A minibinder against the PixA inclusion body protein

The starting design was a 90-residue minibinder set against the methionine-rich PixA inclusion body protein of Xenorhabdus.

Target sequence: MRNIDIMLAVKAEEIMNDYGKLSKDINKPVLITPSILNKNYLRLLPEDDSVVCVDEELTLSIKANIGDMIRLNVRSLNIETTYSAALVKIEPMNVMRDGVVSMVSLPVVESVVRSVATVDMKNTVDVDINTMKDYHWMIKVNDLPSVDRISTMYYLSTIAIYRDKMLMGYIALESGLILDHTVMM

Starting binder sequence: GELRPVVVRAPADGLSPNAEPEQPDFKELAELESVEVADGEVTITLRVKNADRYLVKPTNRAVPRIVKVRLRDGGKRSLVPIELRPRRRR

This is the structural model for those sequences.
Amino acid sequence: MRNIDIMLAVKAEEIMNDYGKLSKDINKPVLITPSILNKNYLRLLPEDDSVVCVDEELTLSIKANIGDMIRLNVRSLNIETTYSAALVKIEPMNVMRDGVVSMVSLPVVESVVRSVATVDMKNTVDVDINTMKDYHWMIKVNDLPSVDRISTMYYLSTIAIYRDKMLMGYIALESGLILDHTVMM
Amino acid sequence: GELRPVVVRAPADGLSPNAEPEQPDFKELAELESVEVADGEVTITLRVKNADRYLVKPTNRAVPRIVKVRLRDGGKRSLVPIELRPRRRR
Repeated sequence: MRNIDIMLAVKAEEIMNDYGKLSKDINKPVLITPSILNKNYLRLLPEDDSVVCVDEELTLSIKANIGDMIRLNVRSLNIETTYSAALVKIEPMNVMRDGVVSMVSLPVVESVVRSVATVDMKNTVDVDINTMKDYHWMIKVNDLPSVDRISTMYYLSTIAIYRDKMLMGYIALESGLILDHTVMM
Repeated sequence: GELRPVVVRAPADGLSPNAEPEQPDFKELAELESVEVADGEVTITLRVKNADRYLVKPTNRAVPRIVKVRLRDGGKRSLVPIELRPRRRR
């Protein structure tokens, strides 16, 4: 059993600049075409080769074993430091096809504590360590497909964009998840 | 290449006849012509580029050439993933 950590860095300021306004209704997020979102506004930050984006529409292939935990977080990536982004919902999509089988748990959120290192303005080698509350979403791998029957699980994720304490609105992120086998030996 | 109509049917679990397609981006592979929900089925008509080169059917498999039809039904979103599988020439 291992943890598979994924960070999605979202260019929140660029989205706001390009769209002007976002929906403040969490049930009607702004859907950005997945290929545009992935190409222009999103960076995937995987820990190793076990997580690969295999197409422009944000289909992630994850090399996993049964019992592995996929942990997902979202951060804003922007020059303006007052923007932030949070992954507030992950929903399995309703897929209109016989034989859809979920190989993972329903997503659940977990509270964590994150250490933040900052430099002292008078002496930059005097590093100050602070803590903050943080989160990640967890998806447990319960099964793996046979090698010749690999299928895609689809999710709709809702991301809240803030500037300071002001909610700027919600976007929707559509993604695919493929579980692949870890190479033995 | 010429776009030709292809009809695809899938189970319509939970969809009402009022379900509407959301803005598709199929690149140059296809265009969405119509979606109809009736009698427990969703019927999708795609205009497919070089349609005679492909078998076109719904899939839950990870395949290289896929078109994802997105449907909104009130506050719910659903997906019909459709494979364009190249026919093997003899």

Every structure and binding outcome described here came from computational prediction, and none was measured.

The binder's sixth strand lay along a target loop, where binder L79 made backbone hydrogen bonds with target N94 and M96. Binder residues N60 to A62 met the backbone of a second target loop, from D148 to T152. On the fifth strand, binder K68 and R70 formed salt bridges with an acidic patch made of target E57 and E174.

The first mutant carried K57→E, on the binder's fourth strand, and was predicted to bind more strongly. Neither side chain had a steady contact with the target, and packing against target T33 and P34 was lost elsewhere, so the contacts did not explain the gain. This mutant became the parent sequence, the background for further substitutions.

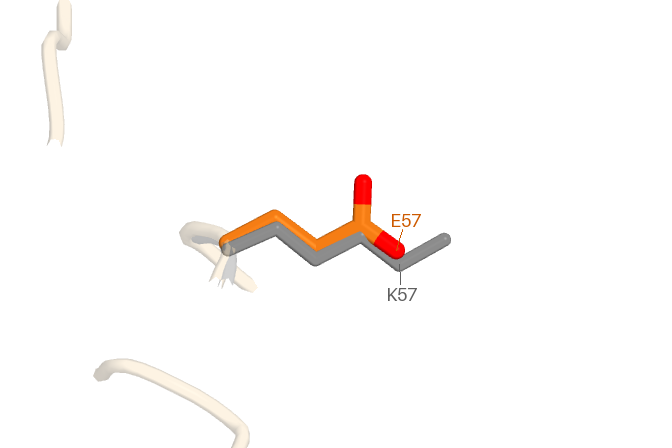
K57→E, with the old side chain gray and the new one orange; target residues, blue in close-ups, were too distant to be drawn. Each close-up shows one of several predicted models, with close polar atoms joined by dashes; the text goes by what most predictions agree on, which may be fewer bonds.

Relative to the parent sequence, A10→T on the first strand gave a poorer predicted binder. Alanine had rested against target M96, whereas threonine hydrogen-bonded to that residue's backbone. Hydrogen bonds to target P29, N94 and D148 disappeared, perhaps outweighing the new one.

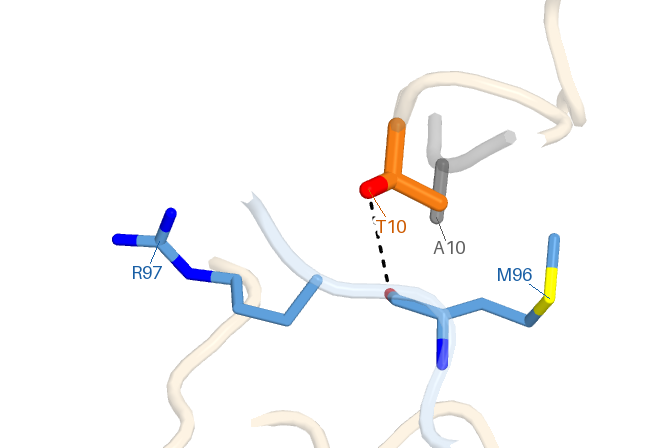
A10→T with target M96 and R97.

V42→T, on the third strand, weakened the modelled binding. Valine had packed against target M96, but threonine, similar in shape and more polar, only grazed it. Binder A10 also lost its contact with this methionine, although binder S78 gained one. The methionine probably preferred a nonpolar neighbour here.

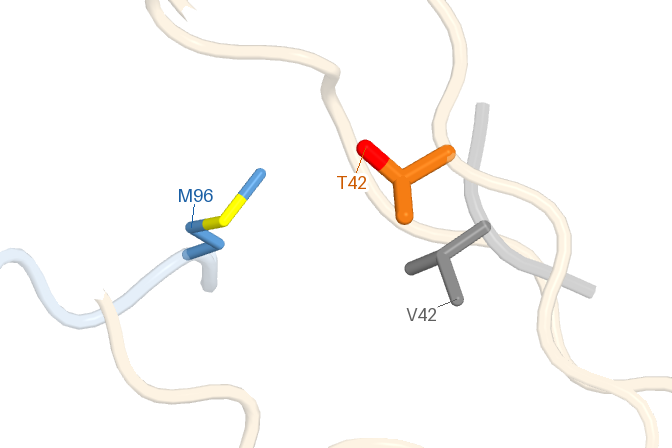
V42→T with target M96.

There was reason to expect that R70→Q, on the fifth strand, made binding weaker. Arginine had formed salt bridges with target E57 and E174, while neutral glutamine lay against target M93. Binder K68 took up a bridge to E174, but this apparently did not make up for the missing charge and the looser packing of binder A62.

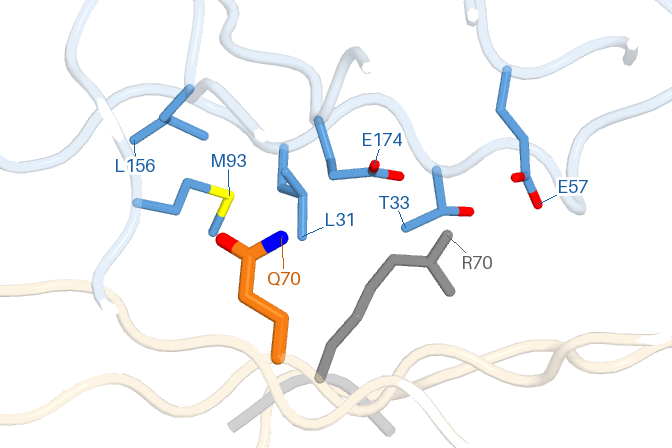
R70→Q with nearby target residues, including E57, M93 and E174.

The loop substitution E22→M was predicted to weaken binding. Glutamate had leaned on target L31, and methionine, though more hydrophobic, found no lasting partner. The lost contact may have accounted for the decline.

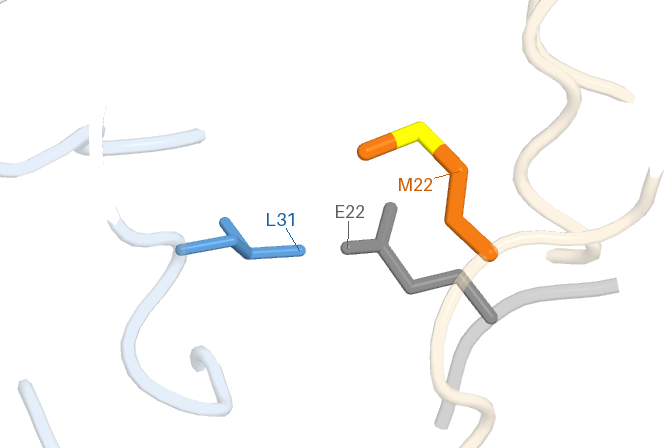
E22→M with target L31.

Compared with the parent sequence, T59→Y gave a far poorer predicted binder. This loop threonine had only brushed target R97, yet the mutant could not be placed reliably on the target. A bulky ring may have been hard to accommodate next to binder N60 to A62.

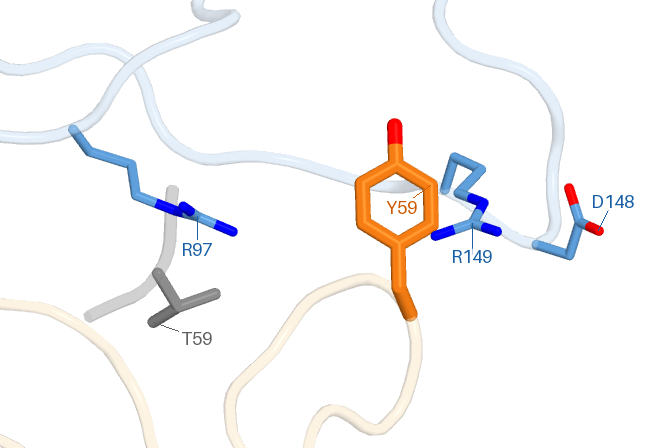
T59→Y laid onto the parent's pose, with target R97, D148 and R149.

P58→E, on the fourth strand, greatly weakened the computed binding. Proline had made a backbone hydrogen bond to target R97, and no dependable arrangement emerged for the mutant. Since glutamate offers the same backbone carbonyl, the loss of proline's shape or the added charge was a likelier cause.

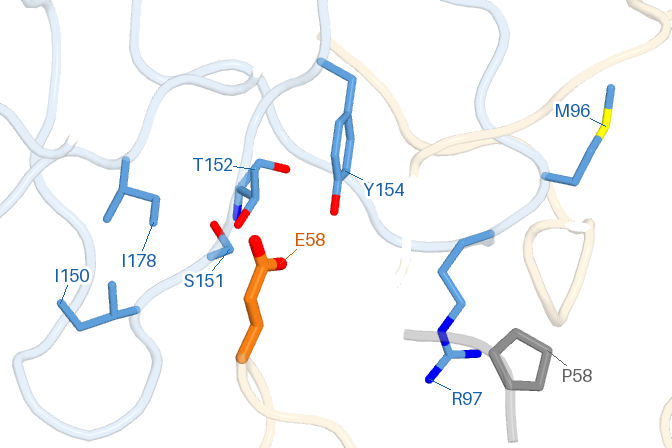
P58→E laid onto the parent's pose, with target residues including M96, R97, T152 and Y154.

K76→D, on the sixth strand, was expected to make binding much weaker. Lysine had lain against target N94, whereas the mutant's position was uncertain. A short, acidic side chain may have failed to replace that packing, and aspartate is also generally a poor strand former.

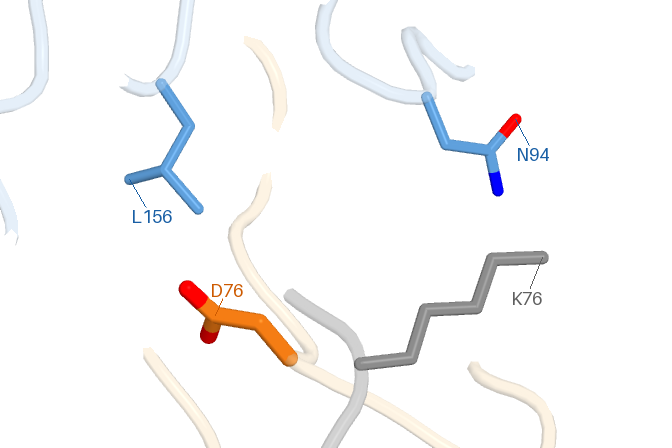
K76→D laid onto the parent's pose, with target N94 and L156.

The prediction for R61→S was weaker binding. This loop arginine had hydrogen-bonded to the backbone of target D148, despite the like charge of target R149 nearby. Serine made only glancing contacts, and binder A62 lost its hold on target I150. The arginine's support of the loop seemed to outweigh any repulsion.

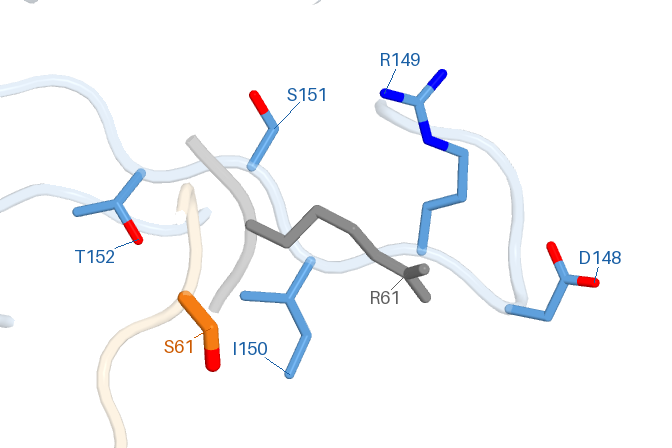
R61→S with target D148 through T152.

Relative to the parent sequence, G75→Q produced a much poorer binder in the predictions. Glycine, in the loop before the sixth strand, had skimmed target N27. With glutamine the complex had no well-defined geometry, suggesting a need for glycine's small size or backbone freedom.

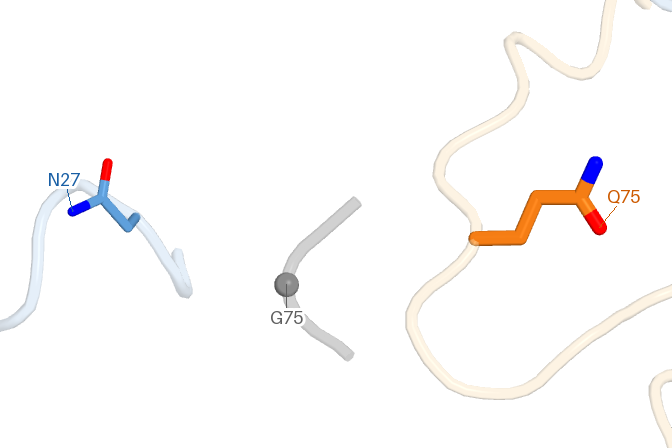
G75→Q laid onto the parent's pose, with target N27.

D13→W, in a binder loop, weakened predicted binding. Tryptophan kept aspartate's backbone hydrogen bond to target N94 and its contact with M96, and spread onto R97 and D98 as well. Elsewhere, binder R77 lost a hydrogen bond to the backbone of target P29. The broader packing brought no net benefit, though the contacts left the reason unclear.

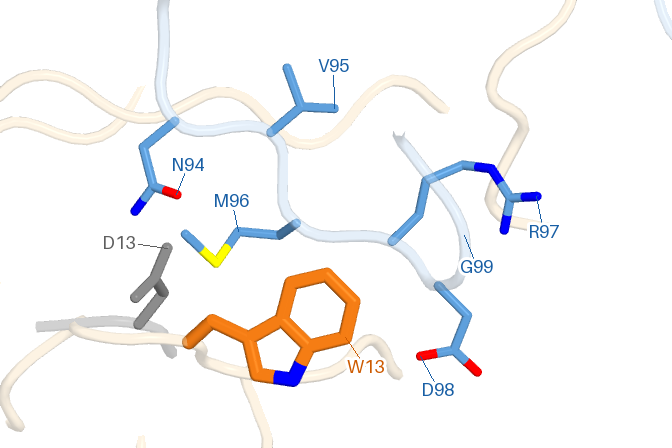
D13→W with target N94 through G99.

There was reason to expect that F26→K made binding much stronger. Neither residue at this loop position touched the target steadily, but the binder shifted. Binder L15 moved from target M96 to V95, and binder P58 exchanged its hydrogen bond to target R97 for packing against M96. Binder N60 gained a hydrogen bond to target N94 as binder D13 lost its own. The benefit probably came from this new seating, although the contacts did not reveal how lysine brought it about. The mutant, which retained K57→E, became the parent sequence.

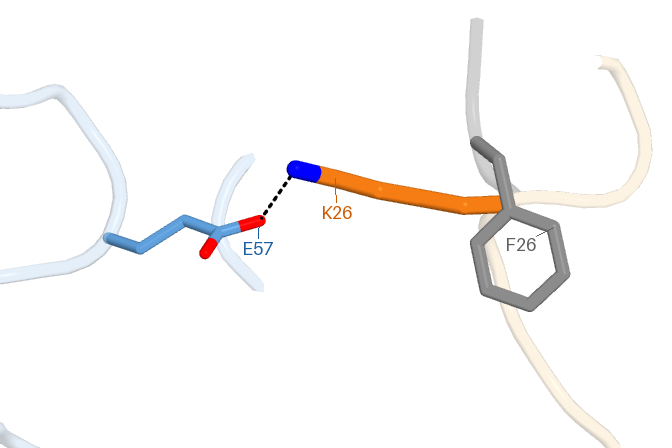
F26→K with target E57.

V80→I, on the sixth strand, was predicted to weaken binding greatly. In the new parent, valine sat against target V95, and with isoleucine no trustworthy placement was found. The fit may have been too close for even one more carbon.

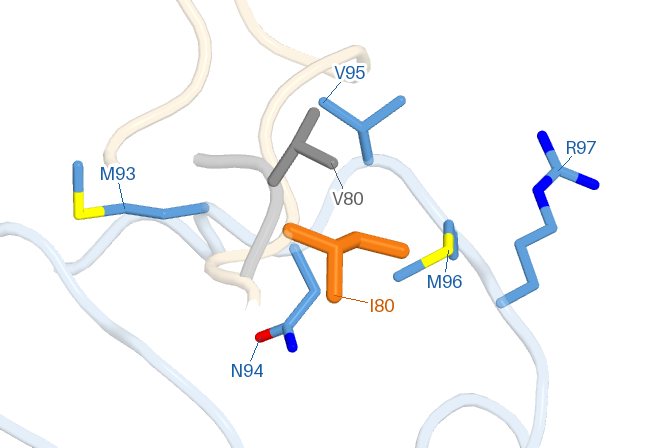
V80→I laid onto the parent's pose, with target M93 through R97.

Set beside the parent sequence, P58→V gave a far poorer modelled binder. Proline now rested on target M96, and the valine mutant had no convincing bound arrangement. As both an acidic and a nonpolar replacement had fared badly, the ring's shape or its restraint of the backbone appeared to matter.

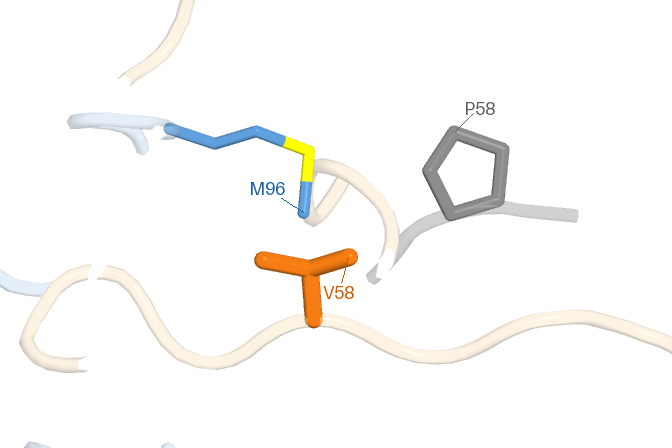
P58→V laid onto the parent's pose, with target M96.

G75→A sharply weakened the computed binding. Alanine pressed against target N27, which glycine had scarcely reached, and the binder shifted. Binder D13, L15 and P58 resumed their earlier contacts, and binder N60 lost its hydrogen bond to target N94. Taken with the glutamine result, this suggested that the loop tolerated even a small side chain poorly.

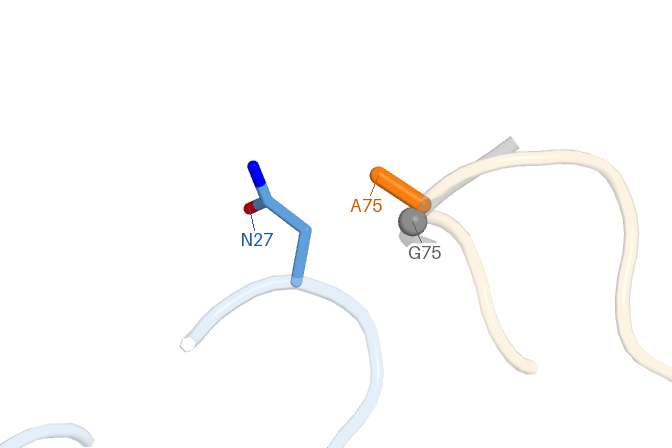
G75→A with target N27.

A62→P was expected to make binding far weaker. Alanine had made a backbone hydrogen bond with target I150 and nestled among I150, S151 and I178. Proline still touched both isoleucines but lost the S151 contact and the hydrogen bond, plausibly because it has no amide hydrogen to donate. The binder also moved, giving up contacts gained with F26→K.

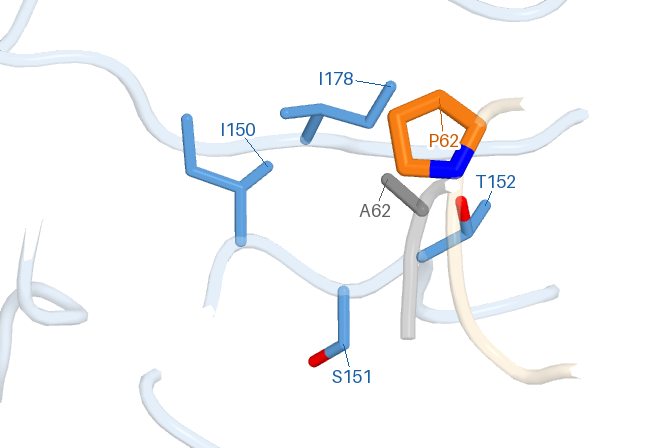
A62→P with target I150, S151, T152 and I178.

The prediction for N60→D was much weaker binding. Asparagine had hydrogen-bonded to target N94 and the backbones of M96 and D98, packed against M96 and V100, and paired its own backbone with that of T152. The mutant could not be positioned with any certainty. Aspartate's side chain lacks a hydrogen-bond donor and would bring negative charge near target D98, which probably undid this link between the two target loops.

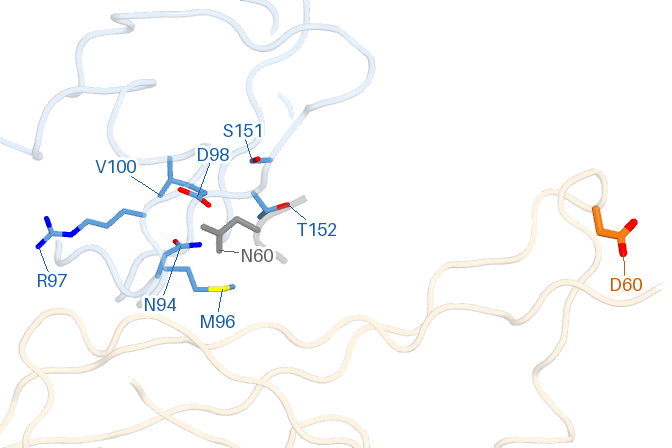
N60→D laid onto the parent's pose, with target residues including N94, M96, D98, V100 and T152.

Relative to the parent sequence, R61→G made a far poorer predicted binder. Arginine had bonded to the backbone of target D148 and lain along R149, whereas glycine merely brushed target I150 and T152. The binder shifted, and its N60 traded a hydrogen bond to target N94 for one to R97. As with serine, removing the long side chain seemed to unsettle the loop.

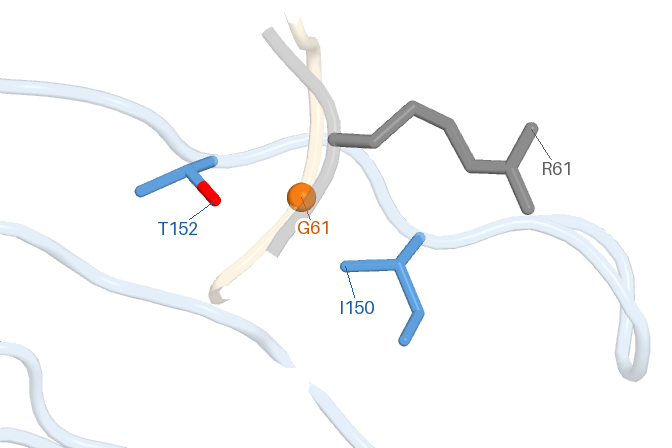
R61→G, with the parent laid onto the mutant's pose, beside target I150 and T152.

The best design overall carried K57→E and F26→K. It was predicted to bind far better than the starting design, and its interface was modelled with confidence.

Final binder sequence: GELRPVVVRAPADGLSPNAEPEQPDKKELAELESVEVADGEVTITLRVKNADRYLVEPTNRAVPRIVKVRLRDGGKRSLVPIELRPRRRR

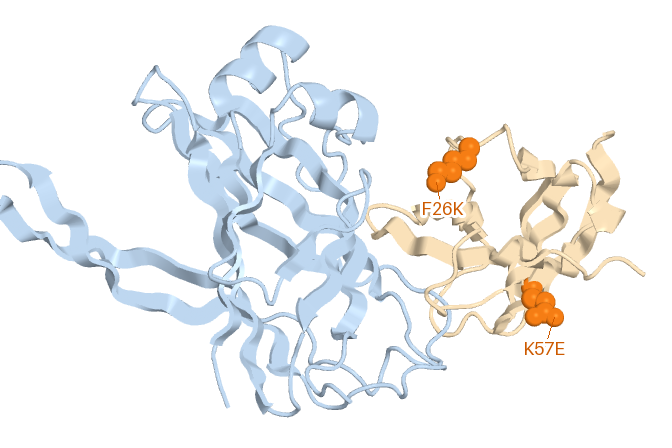
The whole final complex, with the target pale blue, the binder pale orange and the substituted binder side chains K26 and E57 as orange spheres.

For this target, the predictions favored a binder that held both the loop around target M96 and the loop from D148 to T152. On the binder, that called for a neutral amide at N60 to join them, a long arginine at position 61, and a small residue with a free backbone amide at A62. Binder L79 paired with the backbone of target M93 and V95 in the final pose. Nonpolar side chains covered the same loop, with binder A10, P58 and P81 against target M96, and binder L15 and V80 against target V95. Positive charges at binder K68 and R70 met target E57 and E174.

The predictions also favored keeping binder E22, G75 and K76, along with K26 and E57, which appeared to help indirectly. They disfavored added bulk at binder positions 13, 59, 75 and 80, polar threonine at 10 and 42, aspartate at 60 and 76, and either removing proline from 58 or introducing it at 62. An added local contact was generally a poor trade when it disturbed the hydrogen bonds that seated the binder.